# A minibinder against a metazoan ubiquitin-like protein

Target, a ubiquitin-like protein from Metazoa: MRSRNIPTNKINLRLILVSGKTKEFLFRPSDSAGDIAQTVFEKWPEDWAEEAVAKAENLRLIYQGRFLQSNVTLRALGLPFGKTTVMHLVLRENLPEPNSQDQRQKSEGGRCSCCSASCCIL

Starting minibinder: QEIYYYYEYPEDDLWIRYERDEDGTYQTTTLRLRIYDENGNERYLWTKTIYDYDTDELKIYTYIQ

Modelled complex:
Amino acid sequence: MRSRNIPTNKINLRLILVSGKTKEFLFRPSDSAGDIAQTVFEKWPEDWAEEAVAKAENLRLIYQGRFLQSNVTLRALGLPFGKTTVMHLVLRENLPEPNSQDQRQKSEGGRCSCCSASCCIL
Amino acid sequence: QEIYYYYEYPEDDLWIRYERDEDGTYQTTTLRLRIYDENGNERYLWTKTIYDYDTDELKIYTYIQ
């Protein structure tokens, strides 16, 4: 495919839309999820034009199945330099305060433990 | 034996499941997004992405329910 010429002092994010379109962006460790949303909004790829949003706050990042709070930095996530990290970018309108919505139960090694989604049906 | 990490967000219009295999090579994310068709009927857009951290390959599957 192609070489991985990712700067060793930047974090490469591959953002994936619900439609399946993807684009890679480079960020600094000091960039927060909100900074990223703003940057992607301002530099919206032309091939994403059919999915454009009205404002940057309509963009939310999902990392490891979790919405990122807007003030969380990439440094706080401990992401590697020079490597790609995958996140989903979803288009949301005015989401409620995340801590009131975060009913998710963390389940380390939780093969079906709390999932009851019949583990494993899925 | 695979090891799963589940993160479910039972929000009004979005459901998310995140899974990693035992050695951390594959990441699978499943999203179910409520959408509306042109007649206003509720439909669900399912998107499943499988990312391979060793090869950097991404597979994406979508369908509408």

All structures and binding effects here are computed estimates that only experiments could confirm.

## The face around target G65 and F67

The first candidate, L14M with Y18M, was disfavored by the calculation. Binder M14 still lay against target F67, but M18 kept only target Q64, losing the tyrosine's contact with G65. The binder also moved, breaking the salt bridge from its D13 to target R92. Flexible methionines may have supported this face less well than leucine and a flat ring.

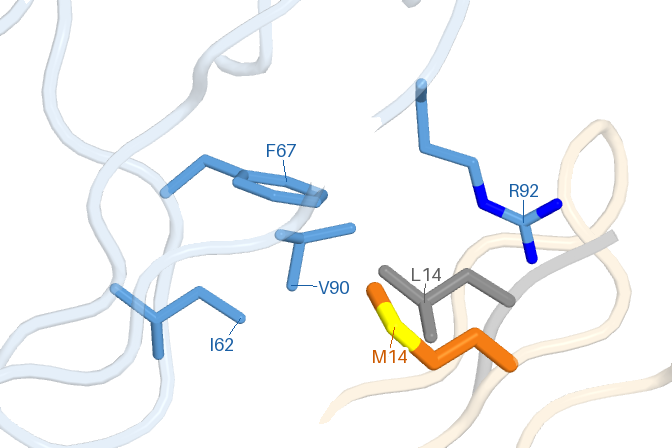
Binder L14M near target I62, F67, V90 and R92, with the old side chain gray, the new one orange and target residues blue. In every panel, a dashed line is a polar contact in that particular model; the text counts only contacts that most of the models share.

Y7Q, R17L, D56E and L58D together were neither favored nor disfavored, so the starting design remained the running best. Binder Q7 gave up target G65 and R66, and position 17 stayed off the interface. The longer E56 exchanged a salt bridge to target R4 for one to K83 and hydrogen-bonded to T84, while D58 traded leucine's nonpolar contacts for an ion pair with target R14. Gains and losses perhaps cancelled.

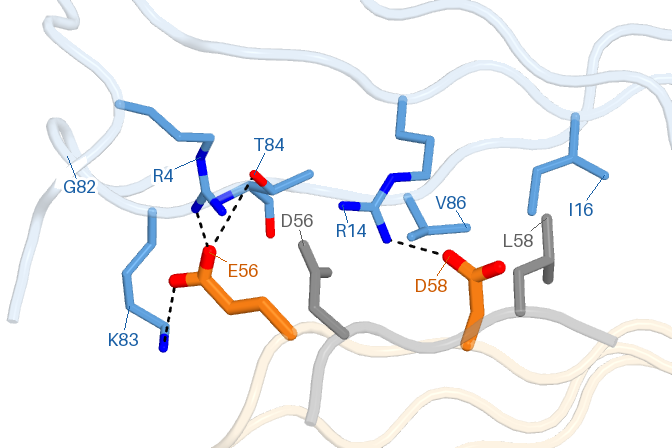
Binder D56E and L58D with target R4, R14, I16, K83 and T84.

The calculation disfavored the combination of Y9K, E11K, L14I and L58P. Binder E11 had paired with target R92, whereas K11 sat near target R60, a probable repulsion. Binder I14 reached target V90 as well as F67, but K9 had no lasting partner. Proline, which lacks the backbone NH used in strand pairing, left target R14 and I16 for T22.

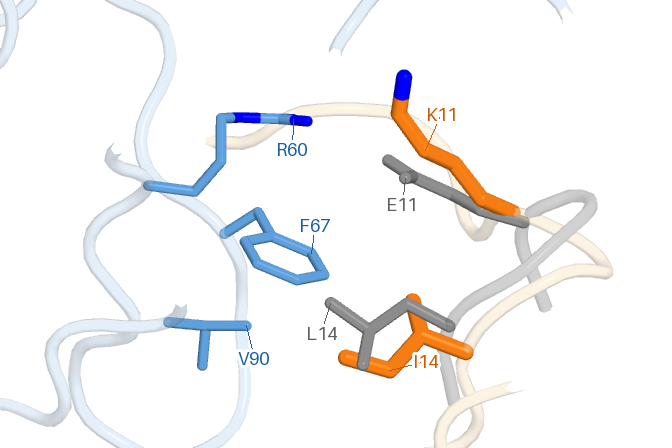
Binder L14I and E11K near target R60, F67 and V90, with the old binder laid onto the new pose.

Y7Q paired with R20G was also disfavored. Glutamine again failed to replace the tyrosine's contacts with target G65 and R66, and binder R20 had only grazed target Q64. Since Y7Q had been tolerated in other company, a strand loosened by glycine may have contributed.

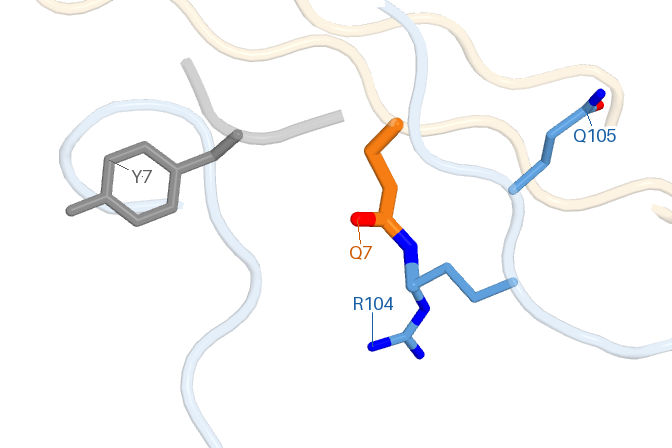
Binder Y7Q with target R104 and Q105, the old binder superposed on the new pose.

## Around target V18 and T84

Next came T47L, D56E and T62R, which the calculation favored, making this candidate the running best. Binder L47 stayed against target V18 but could not make threonine's hydrogen bond to its backbone. Binder R62 now bonded to that backbone and leaned on target S19, so the nonpolar and polar jobs appeared to be shared between two residues. Binder E56 kept the salt bridge to target R4, and binder Y51 gained a hydrogen bond to the target T84 backbone. No replacement could be credited alone.

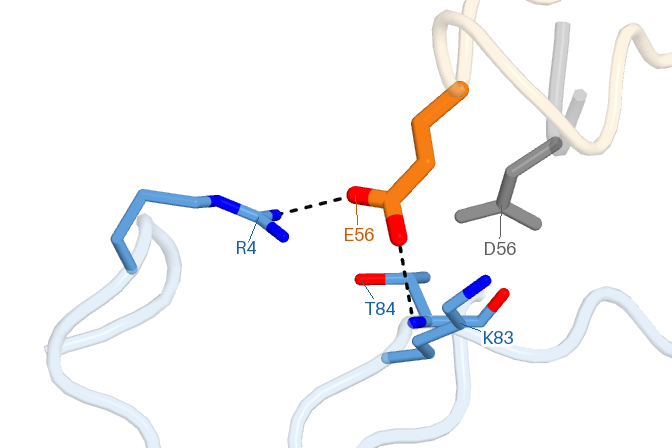
Binder D56E beside target R4, K83 and T84.

D12Q, E42R, L47P and E56P were strongly disfavored as a set. No reliable binding arrangement emerged, so new contacts could not be read. Binder D12 and E42 had contributed little directly, whereas L47 had covered target V18 and E56 had paired with target R4. Prolines in neighboring strands plausibly disturbed the sheet while removing both interactions.

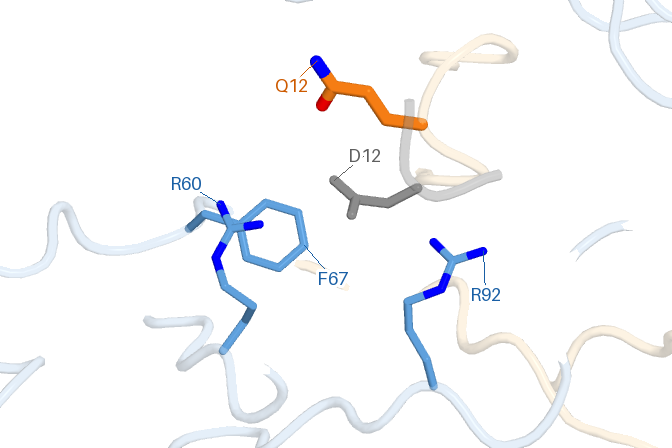
Binder D12Q near target R60, F67 and R92, with the variant laid onto the earlier design's pose.

## The first strand and the ends of the interface

With Y5H, Y7L and Y36F, the calculation had no clear preference, and the running best stood. Binder L7 withdrew from target G65, R66 and C119. Binder H5 left C119 too, but took over G65 and R66 and bonded to the target Q101 backbone, apparently compensating. Position 36 remained away from the target.

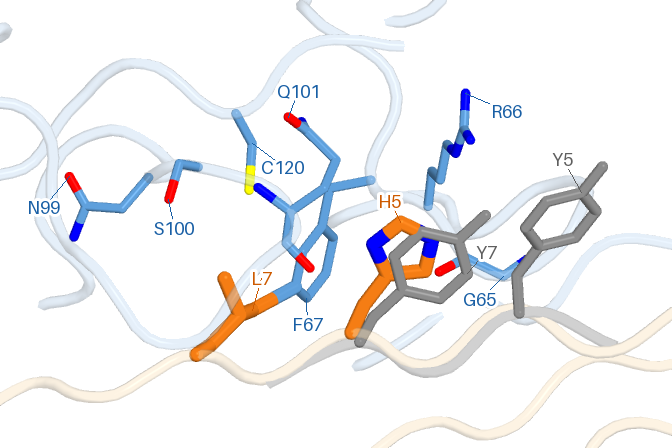
Binder Y7L and Y5H with target G65, R66, F67 and Q101, the old binder placed on the new pose.

Y7R, E11V, W46Y and Y51F were favored by the calculation and were all carried forward. Binder R7 lay along target Q64, G65 and R66 and hydrogen-bonded to the Q64 backbone, which may have offset the like charge of R66. Binder V11 met target P96, where glutamate had merely brushed R92. Without its hydroxyl, binder F51 lost a hydrogen bond but rested on target T84 and V86, and binder E56 gained a bond to T84. Position 46 made no lasting contact either way.

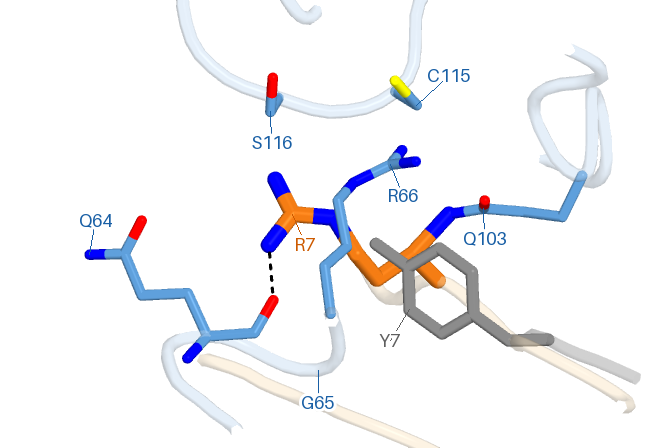
Binder Y7R with target Q64, G65 and R66, the old binder overlaid on the new pose.

A candidate carrying Y5H, R7K and R62D came out disfavored. Lysine preserved the charge at binder position 7 but none of arginine's contacts, suggesting that reach and the guanidinium group mattered more. The short binder D62 lost the hydrogen bond to the target V18 backbone and only skimmed S19. Neither residue at position 5 engaged the target here.

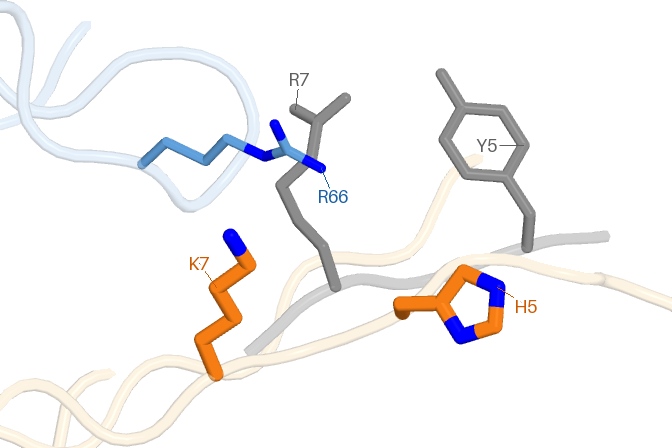
Binder R7K and Y5H with target R66, the old binder laid onto the new pose.

The calculation likewise disfavored Y6S, L45M and E56Y. Binder S6 lost target Q105, while M45 kept leucine's contact with target V18. Binder Y56 rested on target S3 and T84, but the salt bridge to R4 and the hydrogen bonds to T84 were gone. A ring seemed a poor substitute for a carboxylate in this basic, polar corner.

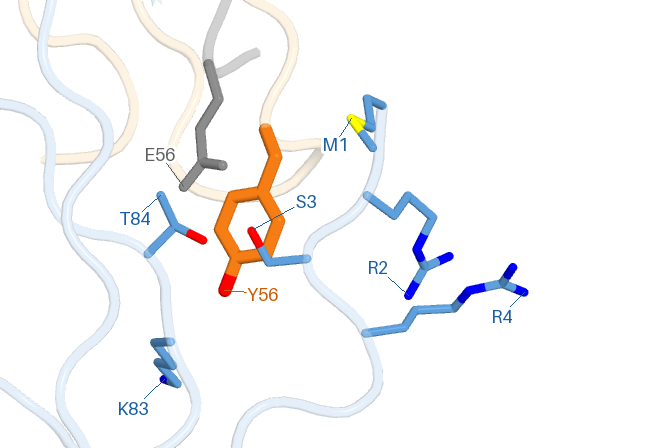
Binder E56Y among target S3, R4, K83 and T84.

Y6N, V11W and F51M left the calculated standing essentially unchanged and were not kept. Binder N6 and W11 let go of target Q105 and P96, respectively, and M51 held target V86 but not T84. Binder R7 lost its bond to target Q64, though it also escaped the charge of R66, and binder Y53 bonded to the target V86 backbone. The lost contacts seemed dispensable or replaceable.

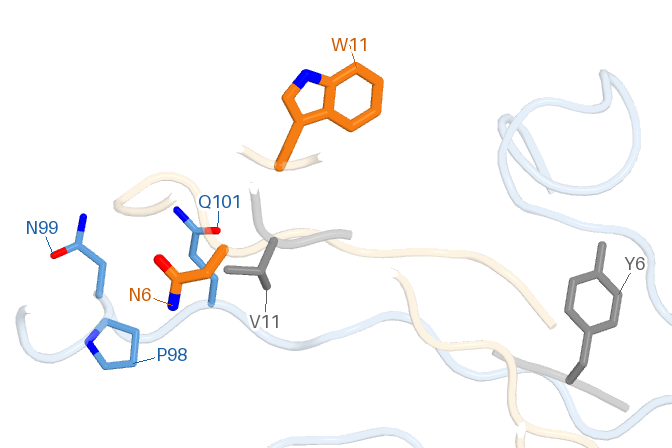
Binder V11W and Y6N near target P98, N99 and Q101, the old binder superposed on the new pose.

The calculation was similarly indifferent to Y6A, V11D and R34L, and the running best was retained. The binder's contacts with target Q105 and P96 disappeared again, as did the salt bridge from binder D13 to target R92, which was evidently not essential. Position 34 stayed outside the interface.

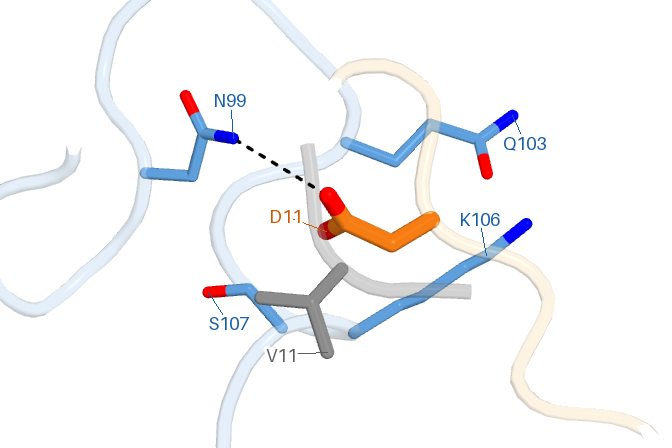
Binder V11D with target N99, Q103, K106 and S107, the old binder placed on the new pose.

## Along the target's C-terminal tail

P10Y with V11E was favored by the calculation, giving a new running best. The contacts at these positions explained little: binder Y10 had no persistent partner, and the restored E11 only grazed target F67, R92 and L95. Nearby, however, binder R7 gained target C119, and binder Y6 and E8 made backbone hydrogen bonds with target C120 and S118. Removing proline may have made the first strand a better partner for the tail, though it was never tested alone.

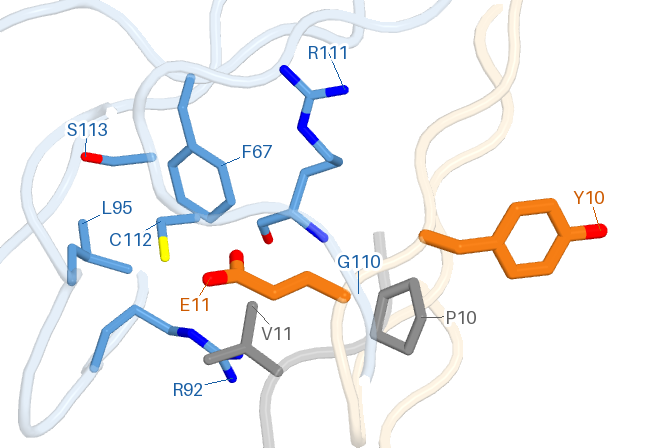
Binder V11E and P10Y with target F67, R92, L95 and G110 to S113.

E8V, E11R and L47A proved heavily disfavored. Binder V8 lost the backbone pairing with target S118, and binder R7 lost C119. Binder R11 lay against target L95 and P96, while A47 was too short to cover target V18 as leucine had. Weakening both the tail pairing and the nonpolar patch probably outweighed a regained salt bridge between binder E56 and target R4.

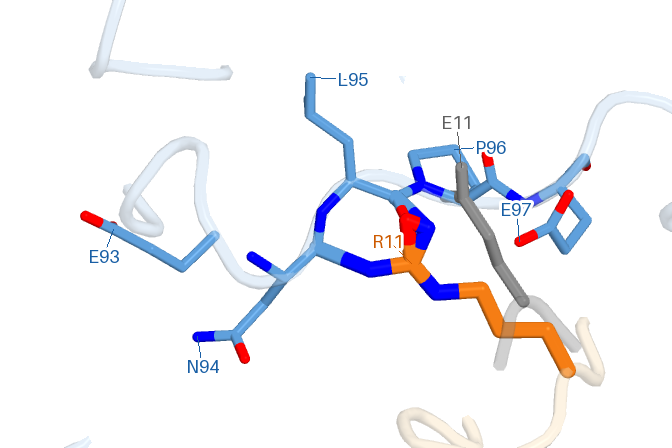
Binder E11R beside target E93 to E97, the old binder overlaid on the new pose.

Y9Q, I16Q, F51M and L58W were also strongly disfavored, and the model could not place the binder with confidence. Binder Y9 had contacted target F67, C115 and A117, and binder I16 had covered target I62 and G65, so the glutamines put polar groups into largely nonpolar sites. Tryptophan may have crowded the spot where binder L58 met target I16. F51M, tolerated earlier, was a less likely cause.

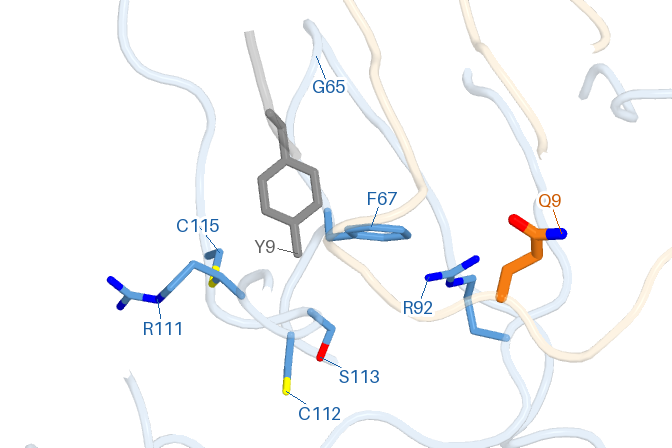
Binder Y9Q near target G65, F67, R92 and C115, with the variant laid onto the earlier design's pose.

Y6L and F51V made no appreciable difference to the calculation and were not adopted. Binder L6 released target C120 and L122. The smaller V51 kept target V86 but lost T84, while binder Y53 moved in against V86 and bonded to its backbone. As with F51M, that neighbor may have made up the loss.

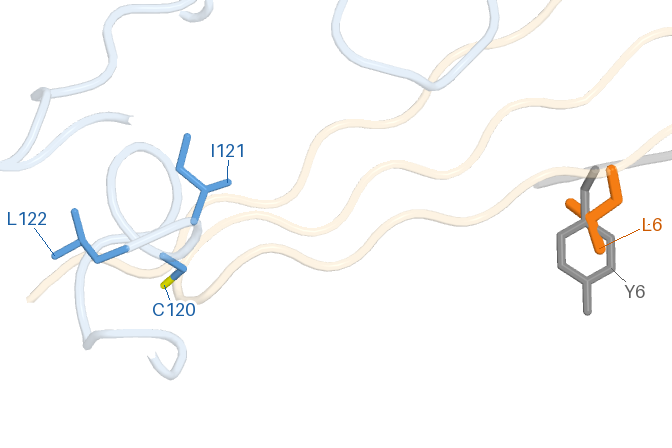
Binder Y6L with target C120, I121 and L122.

## The target's sheet, from H88 to T84

The pair L47Y and T49H was disfavored by the calculation. Binder Y47 touched target V18 and S19, and H49 kept a hydrogen bond to target H88 while adding one to the V18 backbone. Yet threonine's close fit against target I16 and H88 was lost, and binder L31 and L45 came away from H88 and V18, respectively. The larger rings probably propped the surfaces apart.

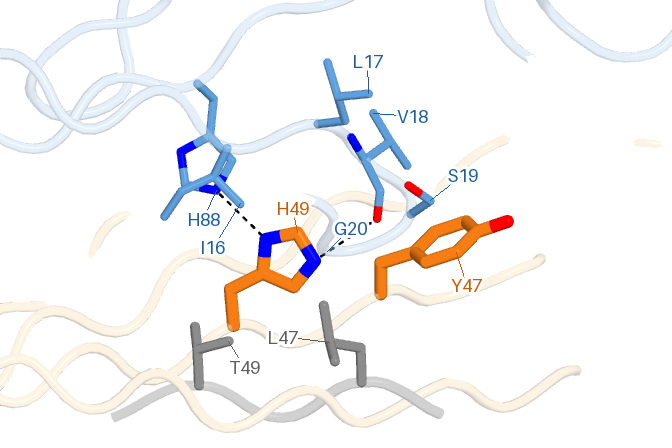
Binder T49H and L47Y with target I16, V18, S19 and H88.

E8N, E11F, R17H and E56R were disfavored by a wide margin, with the binder sitting in a different pose. Binder N8 lost target S118, F11 lay against target R60, F67 and R92, and H17 remained unengaged. Binder R56 kept the backbone bond to target R14 but lost T84 and brought positive charge close to target R4. That reversal was a plausible cost, though not separable from the other replacements.

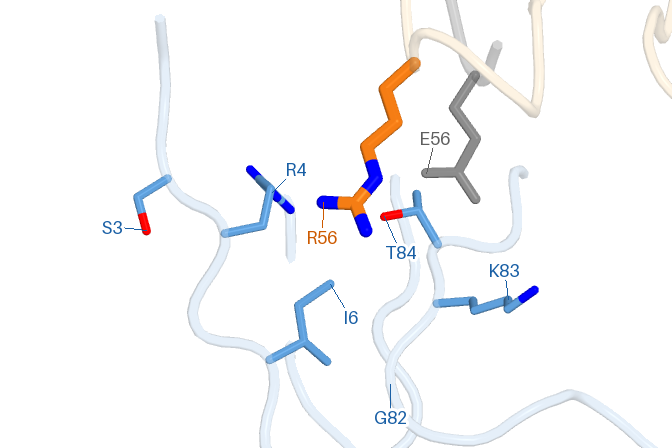
Binder E56R with target S3, R4, K83 and T84.

## What this target asks of a binder

The best design overall came from the P10Y and V11E candidate. It was strongly favored over the start, with a confidently predicted interface, and carried the net replacements Y7R, P10Y, W46Y, T47L, Y51F, D56E and T62R.

Final sequence: QEIYYYREYYEDDLWIRYERDEDGTYQTTTLRLRIYDENGNERYLYLKTIFDYDTEELKIYRYIQ

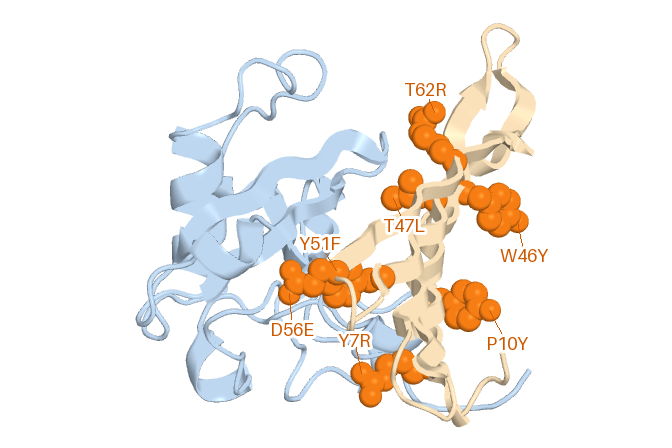
The final complex, with the target pale blue, the binder pale orange and side chains that differ from the start as orange spheres.

Because replacements always came in groups, individual preferences remain inferences. The predictions favor a closely fitting, largely nonpolar center: binder L45 and L47 on target V18, binder L58 on target I16, and a compact binder T49 against target I16 and H88, hydrogen-bonded to the histidine. Binder Y9, L14, I16 and Y18 cover the adjoining target face of I62, Q64, G65 and F67.

At the rim, the predictions favor long polar side chains. Binder R7 and R62 reach the target backbone at Q64 and V18, and binder E56 bonds to target T84 near the basic R4 and K83. They also favor a proline-free first strand that can pair with the target's tail, with glutamate retained at binder position 8. Binder positions 6 and 51 appear more forgiving.

The predictions argue against prolines in the contacting strands, positive charge at binder positions 11 and 56, polar residues at 9 and 16, alanine at 47, and bulky rings at 47, 49 and 58.